# Redesigning a minibinder for a methyltransferase

The target is methylated-DNA--[protein]-cysteine S-methyltransferase from a Chloroflexota bacterium.

Target sequence: MFYSSRIPNRRSAPVKHTLCETNLGWVAIGIDRGAICAATLPGTKEAARKAVLEWDAEEPAAPAEARPLVDLIRRAAEGKPVSVNGHVRITTGTPFQRAVWKALLAIPRGATVSYADIARRVGRPGAARAVGQAVGSNPVPLLIPCHRVLASGGGLGGFGGGLKMKRALLRQEGVAA

Starting minibinder: SIQAGYTPEERAIEREDAAERAKYKPYLRRRIRELEKKGDRESLRKAKRYEEDLAFLRRIDALFPDP

Modelled complex:
Amino acid sequence: MFYSSRIPNRRSAPVKHTLCETNLGWVAIGIDRGAICAATLPGTKEAARKAVLEWDAEEPAAPAEARPLVDLIRRAAEGKPVSVNGHVRITTGTPFQRAVWKALLAIPRGATVSYADIARRVGRPGAARAVGQAVGSNPVPLLIPCHRVLASGGGLGGFGGGLKMKRALLRQEGVAA
Amino acid sequence: SIQAGYTPEERAIEREDAAERAKYKPYLRRRIRELEKKGDRESLRKAKRYEEDLAFLRRIDALFPDP
């Protein structure tokens, strides 16, 4: 039995935003109290702007607040080492979702694990499908490294930005994909 | 730490999450000891996998310490 909560936390919305062009495309970064609480997968600038409207976070962050967060996102998109120390918040979602997202952060750059590995590590052996759903709901892709989770049979599994992007991220981190 | 600048409510969430991990770690330690006592090849393989899981939980605790 997994940590079921049927009532997700509705109030963890960013207050401010910044837009960031990366090597993989544009990212909207949702910010609250100096930390990232939401991000989009890389895409078009228009898609990034649309996400800001959906977050109701149209106030731009001041340059000094935005600069270190943009740097983290760009480094992650390039497959470089990042430290999320104090820059990412995981205080929304169900207890199960948070457990999965925190487990993702513990996967080292250059390593991969299976969905079943994550299920076992969050105390829910056999819940790989539910883990896949929680991985797909990742609020801060790139920094919470959902691309490092693979299917047990050696396939890539899923990825919200498409498998081409997942493969590119893994290759940039030194993983044969 | 990732928890810098957290509100009291956010710290309570971190305590809740840390408590769930804390319940699971003793279970894993006990299972490892039982499997090592059996000592056959399959049991030792399972014990090694559980050791990796325990090490992984410790990495999560380092990233998200109990406030």

Nothing here is measured in a lab: every structure and every effect on binding is a computed prediction.

## The helices and the N-terminal loop

If R21Y replaces a binder arginine that sits on helix 1, near the like charge of target K102, does predicted binding suffer?

Yes, severely, and the starting design stays. The variant has no reliably predicted position on the target, so contacts cannot explain why removing an apparent repulsion hurts.

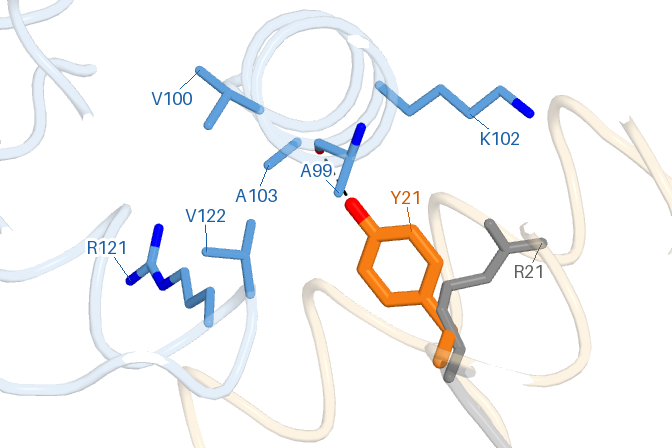
R21Y near target K102, A103 and R121, with the old side chain gray, the new one orange and target residues blue. In every panel, a dashed line is a polar contact in that particular model; a bond that most other predictions lack is treated as absent in the text.

Is binding impaired by Y6H, in the binder's N-terminal loop, where the tyrosine rests against target R89 and T91?

Yes, it is predicted to weaken, so Y6 remains. Histidine keeps the contact with T91 but loses R89, perhaps because its smaller ring cannot cover the same stretch of target loop.

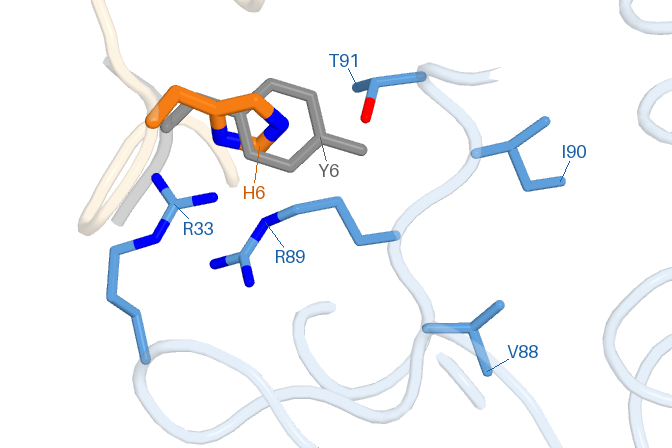
Y6H beside target R89, I90 and T91.

What is the verdict on D53S, in binder helix 2, where the aspartate lies against target R120 and R121 and forms salt bridges with them?

Unfavourable, with much weaker predicted binding, and the step is discarded. No dependable binding arrangement emerges. A neutral hydroxyl is probably a poor substitute for a carboxylate beside these positive side chains.

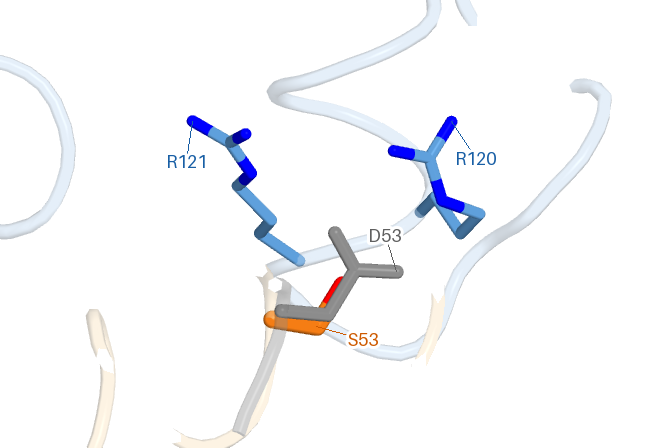
The D53S variant laid onto the earlier design's pose, with target R120 and R121.

Binder E10, on helix 1, forms a salt bridge with target R33 and touches T91. Is E10I better, worse or the same as the best design so far?

Far worse in the prediction, so E10 stays. Isoleucine finds no lasting partner, the binder shifts, and its Y6 loses contact with target T91. The glutamate's charge pairing may hold this end of the binder in place.

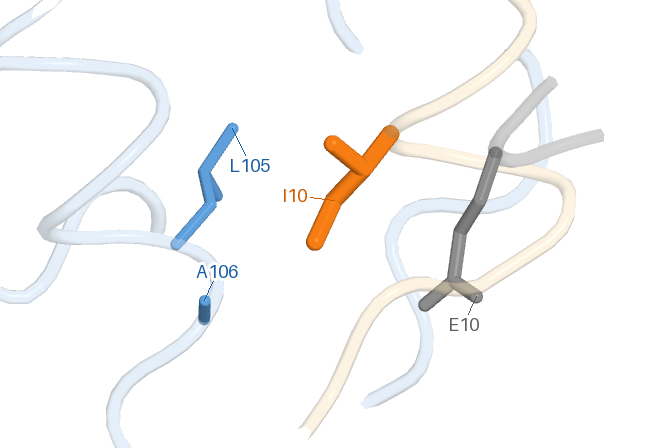
E10I with the old binder laid onto the new pose, showing target L105 and A106.

Is D53E, which lengthens the binder's acidic partner for target R120 and R121, good or bad for binding?

Bad: computed binding drops sharply, and the replacement is left behind. Glutamate still touches these arginines but forms a salt bridge only with R120, and binder R49 no longer rests against R120. Charge alone seems insufficient, as the extra methylene probably misplaces the carboxylate.

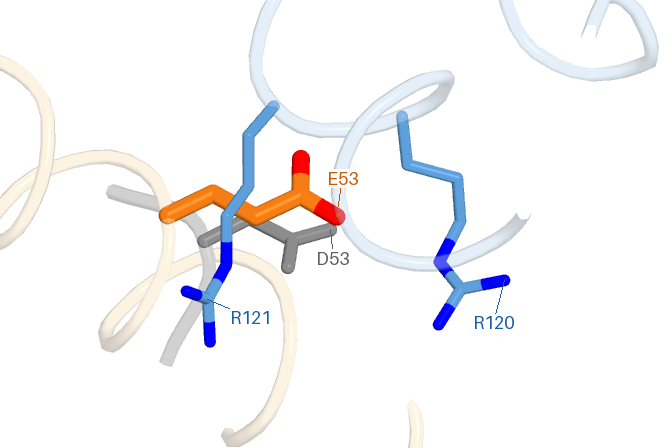
D53E beside target R120 and R121.

If D53Q puts an amide where the binder's aspartate pairs with target R120 and R121, does the binder lose its grip?

Yes, its modelled grip loosens greatly, and D53 is retained. The variant cannot be placed with confidence. Glutamine has glutamate's length without its charge, so it likely offers neither the fit nor the attraction of aspartate.

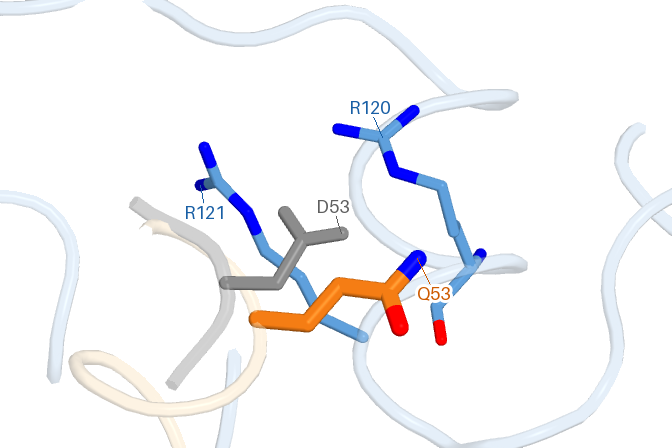
The D53Q variant laid onto the earlier design's pose, near target R120 and R121.

Binder F56, on helix 2, nestles against target A106, I107 and R121. Would binding suffer with F56L?

Yes, it is expected to suffer, so F56 stays. Leucine touches target A103, A106 and R121 but misses I107. The broader aromatic ring probably fills this largely nonpolar patch more completely.

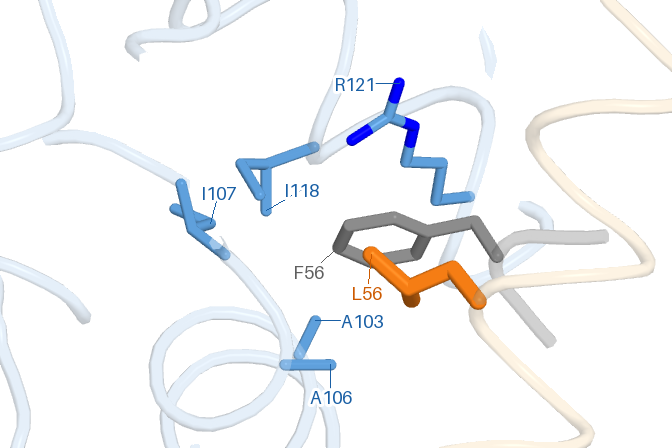
F56L among target A103, A106, I107, I118 and R121.

## The C-terminal tail

Is binding impaired by P65A, which replaces a proline in the binder's tail that has no regular contact with the target?

Not at all: predicted binding is enhanced, and this becomes the best design so far. Alanine has no steady target partner either. Elsewhere, binder Y6 gains a hydrogen bond to the backbone of target I90, while binder F64 loses contact with I90. Removing proline's backbone constraint may let the binder settle differently, though the link is indirect.

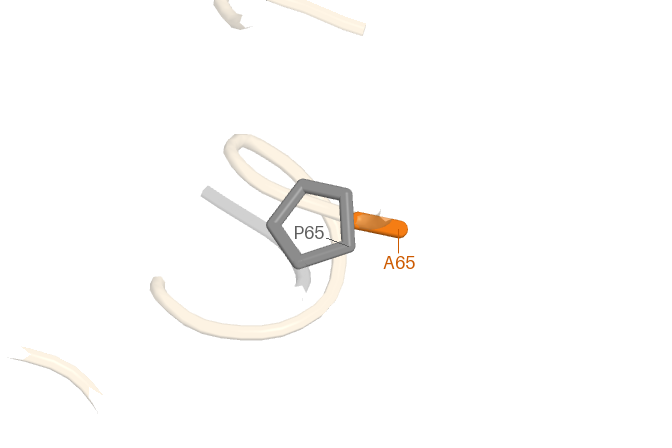
P65A, with no target residue close enough to be drawn.

## The acidic side chains and their neighbours

With P65A in place, binder E10 forms salt bridges with target R33 and R89 and lies against R89 and T91. What is the verdict on E10F?

Unfavourable, with a large fall in predicted binding, and it is not kept. Phenylalanine touches target S12 and T91, but the salt bridges vanish and binder Y6 again loses T91. As with isoleucine, a nonpolar side chain seems unable to stand in for an acid beside these arginines.

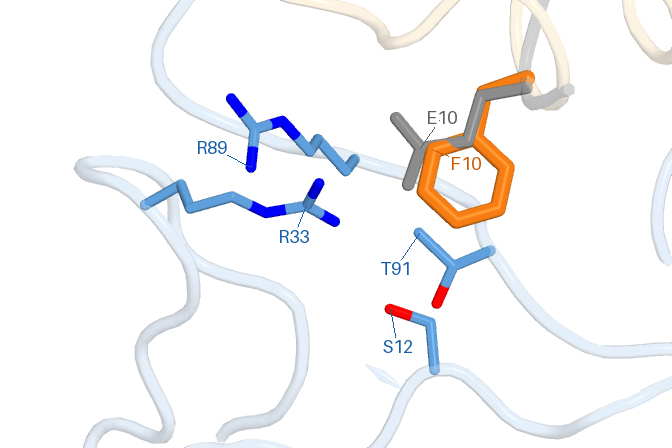
E10F among target S12, R33, R89 and T91.

Is D53N, at the binder's salt bridges to target R120 and R121, better, worse or the same as the best design so far?

Much worse for computed binding, so aspartate stays. The prediction yields no trustworthy arrangement of the complex. Asparagine is nearly the same size as aspartate, which points to the missing negative charge as the cause.

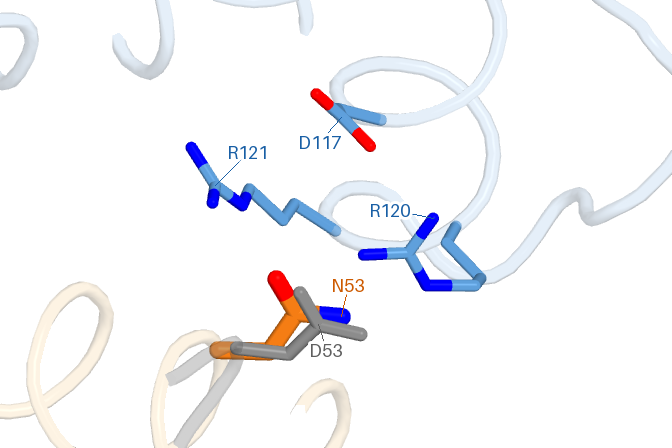
The D53N variant laid onto the earlier design's pose, with target D117, R120 and R121.

Binder E14, on helix 1, forms a salt bridge with target K102. Is E14R good or bad for binding?

Bad: predicted affinity falls steeply, and the step is dropped. Where the variant would sit is uncertain. Reversing the charge likely turns attraction to K102 into repulsion.

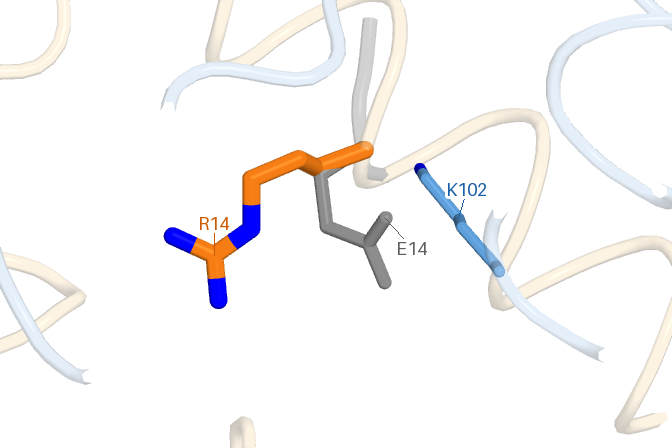
The E14R variant laid onto the earlier design's pose, beside target K102.

In the binder's N-terminal loop, Y6 lies against target R89 and T91 and hydrogen-bonds to the I90 backbone, while binder T7 grazes target R33 and R89. Does the Y6E/T7S variant lose its grip?

Yes, its predicted grip is much looser, and neither replacement is kept. Glutamate only brushes R89, and serine only brushes R33. Losing the tyrosine ring is a plausible cause, in line with Y6H, but this step does not separate the replacements.

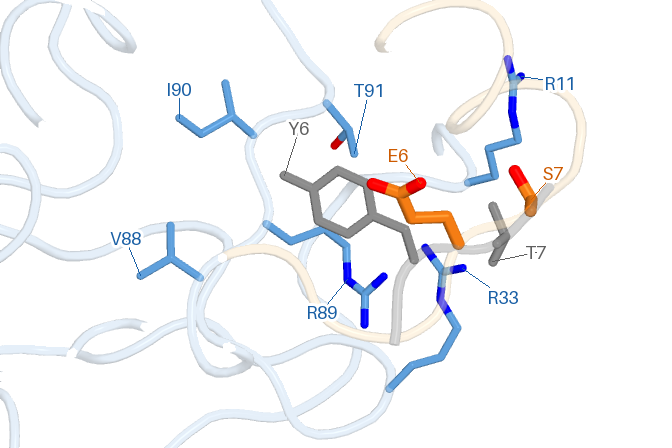
Y6E/T7S near target R33, R89, I90 and T91.

## Around the rim of the interface

If Y50W enlarges a tyrosine on binder helix 2 that leans on target R120, does binding suffer?

No, it is predicted to hold about steady, and the best design so far keeps Y50. Tryptophan makes no lasting target contact. Binder S1 also loses its backbone hydrogen bond with target G86, and binder Y24 no longer rests on target R121. These contacts may contribute little.

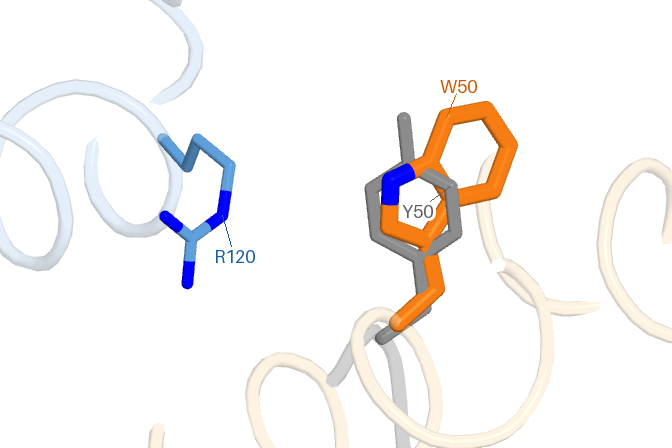
Y50W beside target R120.

Binder I2, in the N-terminal loop, touches target V84 and makes a backbone hydrogen bond to N85. Binder Y24, on helix 1, hydrogen-bonds to the backbone of target R120 and touches R121 and G123. Is binding impaired by I2M/Y24L?

No, modelled binding is enhanced, and both replacements join P65A in the best design so far. Methionine reaches target V84, V88 and L105, while leucine sits against V122 and G123. The old residues' hydrogen bonds disappear, as do those from binder G5 to target R89 and binder Y6 to target I90. Broader nonpolar contact may outweigh these losses, although neither replacement can be credited alone.

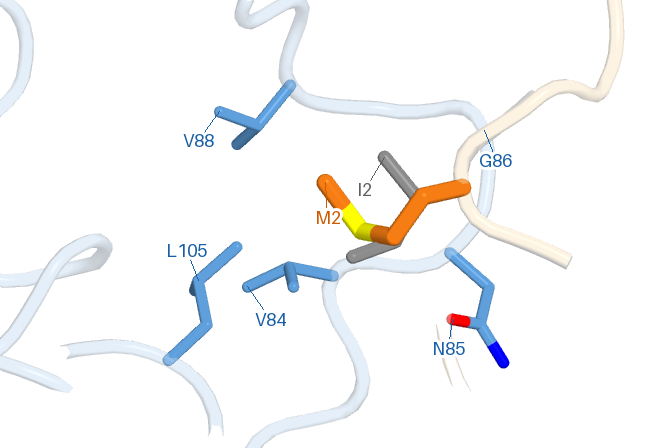
I2M among target V84, N85, G86, V88 and L105.

Binder R21 still sits near target K102, and binder L57, on helix 2, just grazes target R121. What is the verdict on R21D/L57Y?

Unfavourable, with far weaker predicted binding, so both are left out. An acid near K102 looks attractive, yet the variant has no reliable placement and so no contacts to interpret. Together with R21Y, this suggests that R21 may support the binder's own structure, but the bulkier Y57 could also be responsible.

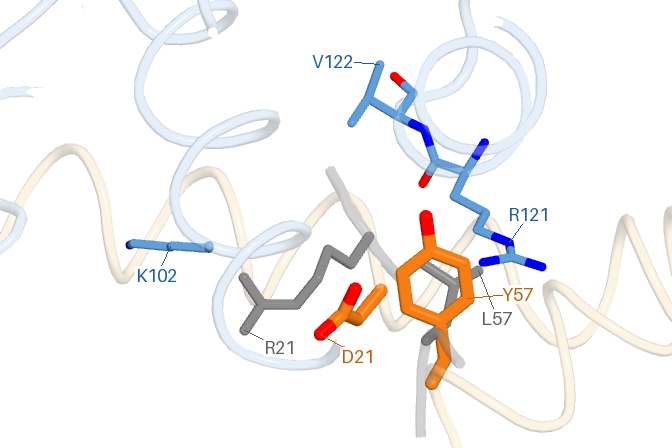
The R21D/L57Y variant laid onto the earlier design's pose, with target K102, R121 and V122.

## The helices near target R120 and R121

Binder P26 lies within helix 1 and has no steady partner on the target. Is P26A better, worse or the same as the best design so far?

Better for predicted binding, and it is carried forward. Alanine also makes no lasting target contact, but nearby binder L24 now reaches target R121, while binder S1 loses its backbone hydrogen bond with target G86. Proline disrupts helical hydrogen bonding, so alanine may make the helix more regular and seat L24 more closely.

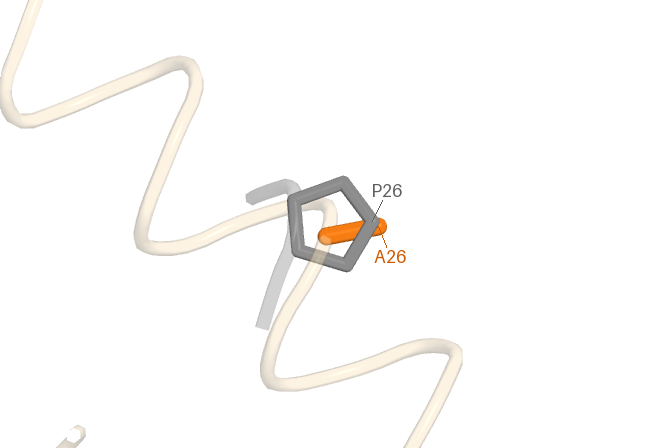
P26A, with no target residue near enough to show.

In this updated binder, D53 still forms salt bridges with target R120 and R121. Is D53Q good or bad for binding here?

Bad: expected binding again drops sharply, and D53 stays. The binder shifts, and its glutamine hydrogen-bonds to the backbone of target E54 instead. Binder L24 loses target R121, and binder R49 leaves target R120, suggesting that the aspartate anchors this whole region.

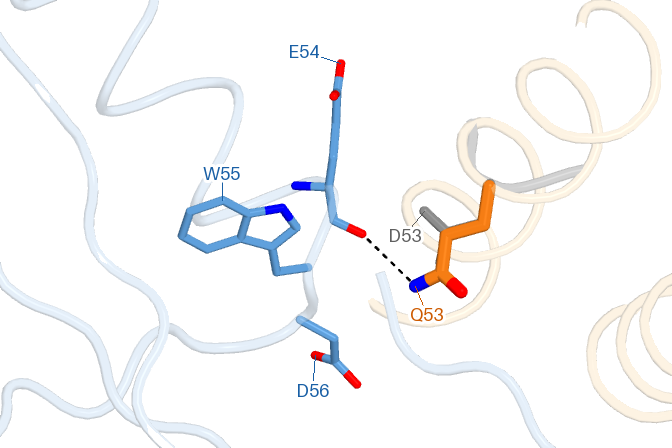
D53Q with the old binder laid onto the new pose, showing target E54, W55 and D56.

## The whole interface

The best design overall carries I2M/Y24L/P26A/P65A. Its interface is modelled with confidence, and it is predicted to bind far better than the starting design.

Final sequence: SMQAGYTPEERAIEREDAAERAKLKAYLRRRIRELEKKGDRESLRKAKRYEEDLAFLRRIDALFADP

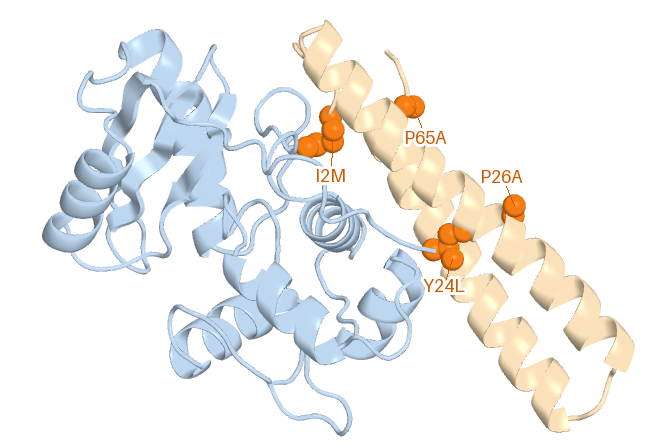
The final complex, with the target pale blue, the binder pale orange and side chains that differ from the start as orange spheres.

What does this target want from a binder?

The predictions favour acidic side chains facing its arginines and lysines. Binder position 53 calls for aspartate, apparently for both its charge and its short reach to target R120 and R121. Glutamate is favoured at binder position 10, against target R33 and R89, and at position 14, against target K102. Binder D17 also pairs with target R98 and K102, though no step tests it.

Around these charges, the predictions favour aromatic and nonpolar packing: binder Y6 on target R89 and T91, and binder F56 on target A103, A106, I107 and R121. Binder I13, I60, L63 and F64 add further packing, all untested. Methionine at binder position 2 and leucine at 24 are favoured as a pair, and alanine is preferred to proline at 26 and 65, even without steady target contact.

The predictions argue against neutralising or reversing the tested acids, lengthening binder D53, or shrinking the aromatic side chains at 6 and 56. They also favour keeping binder R21, despite the like charge of target K102 beside it.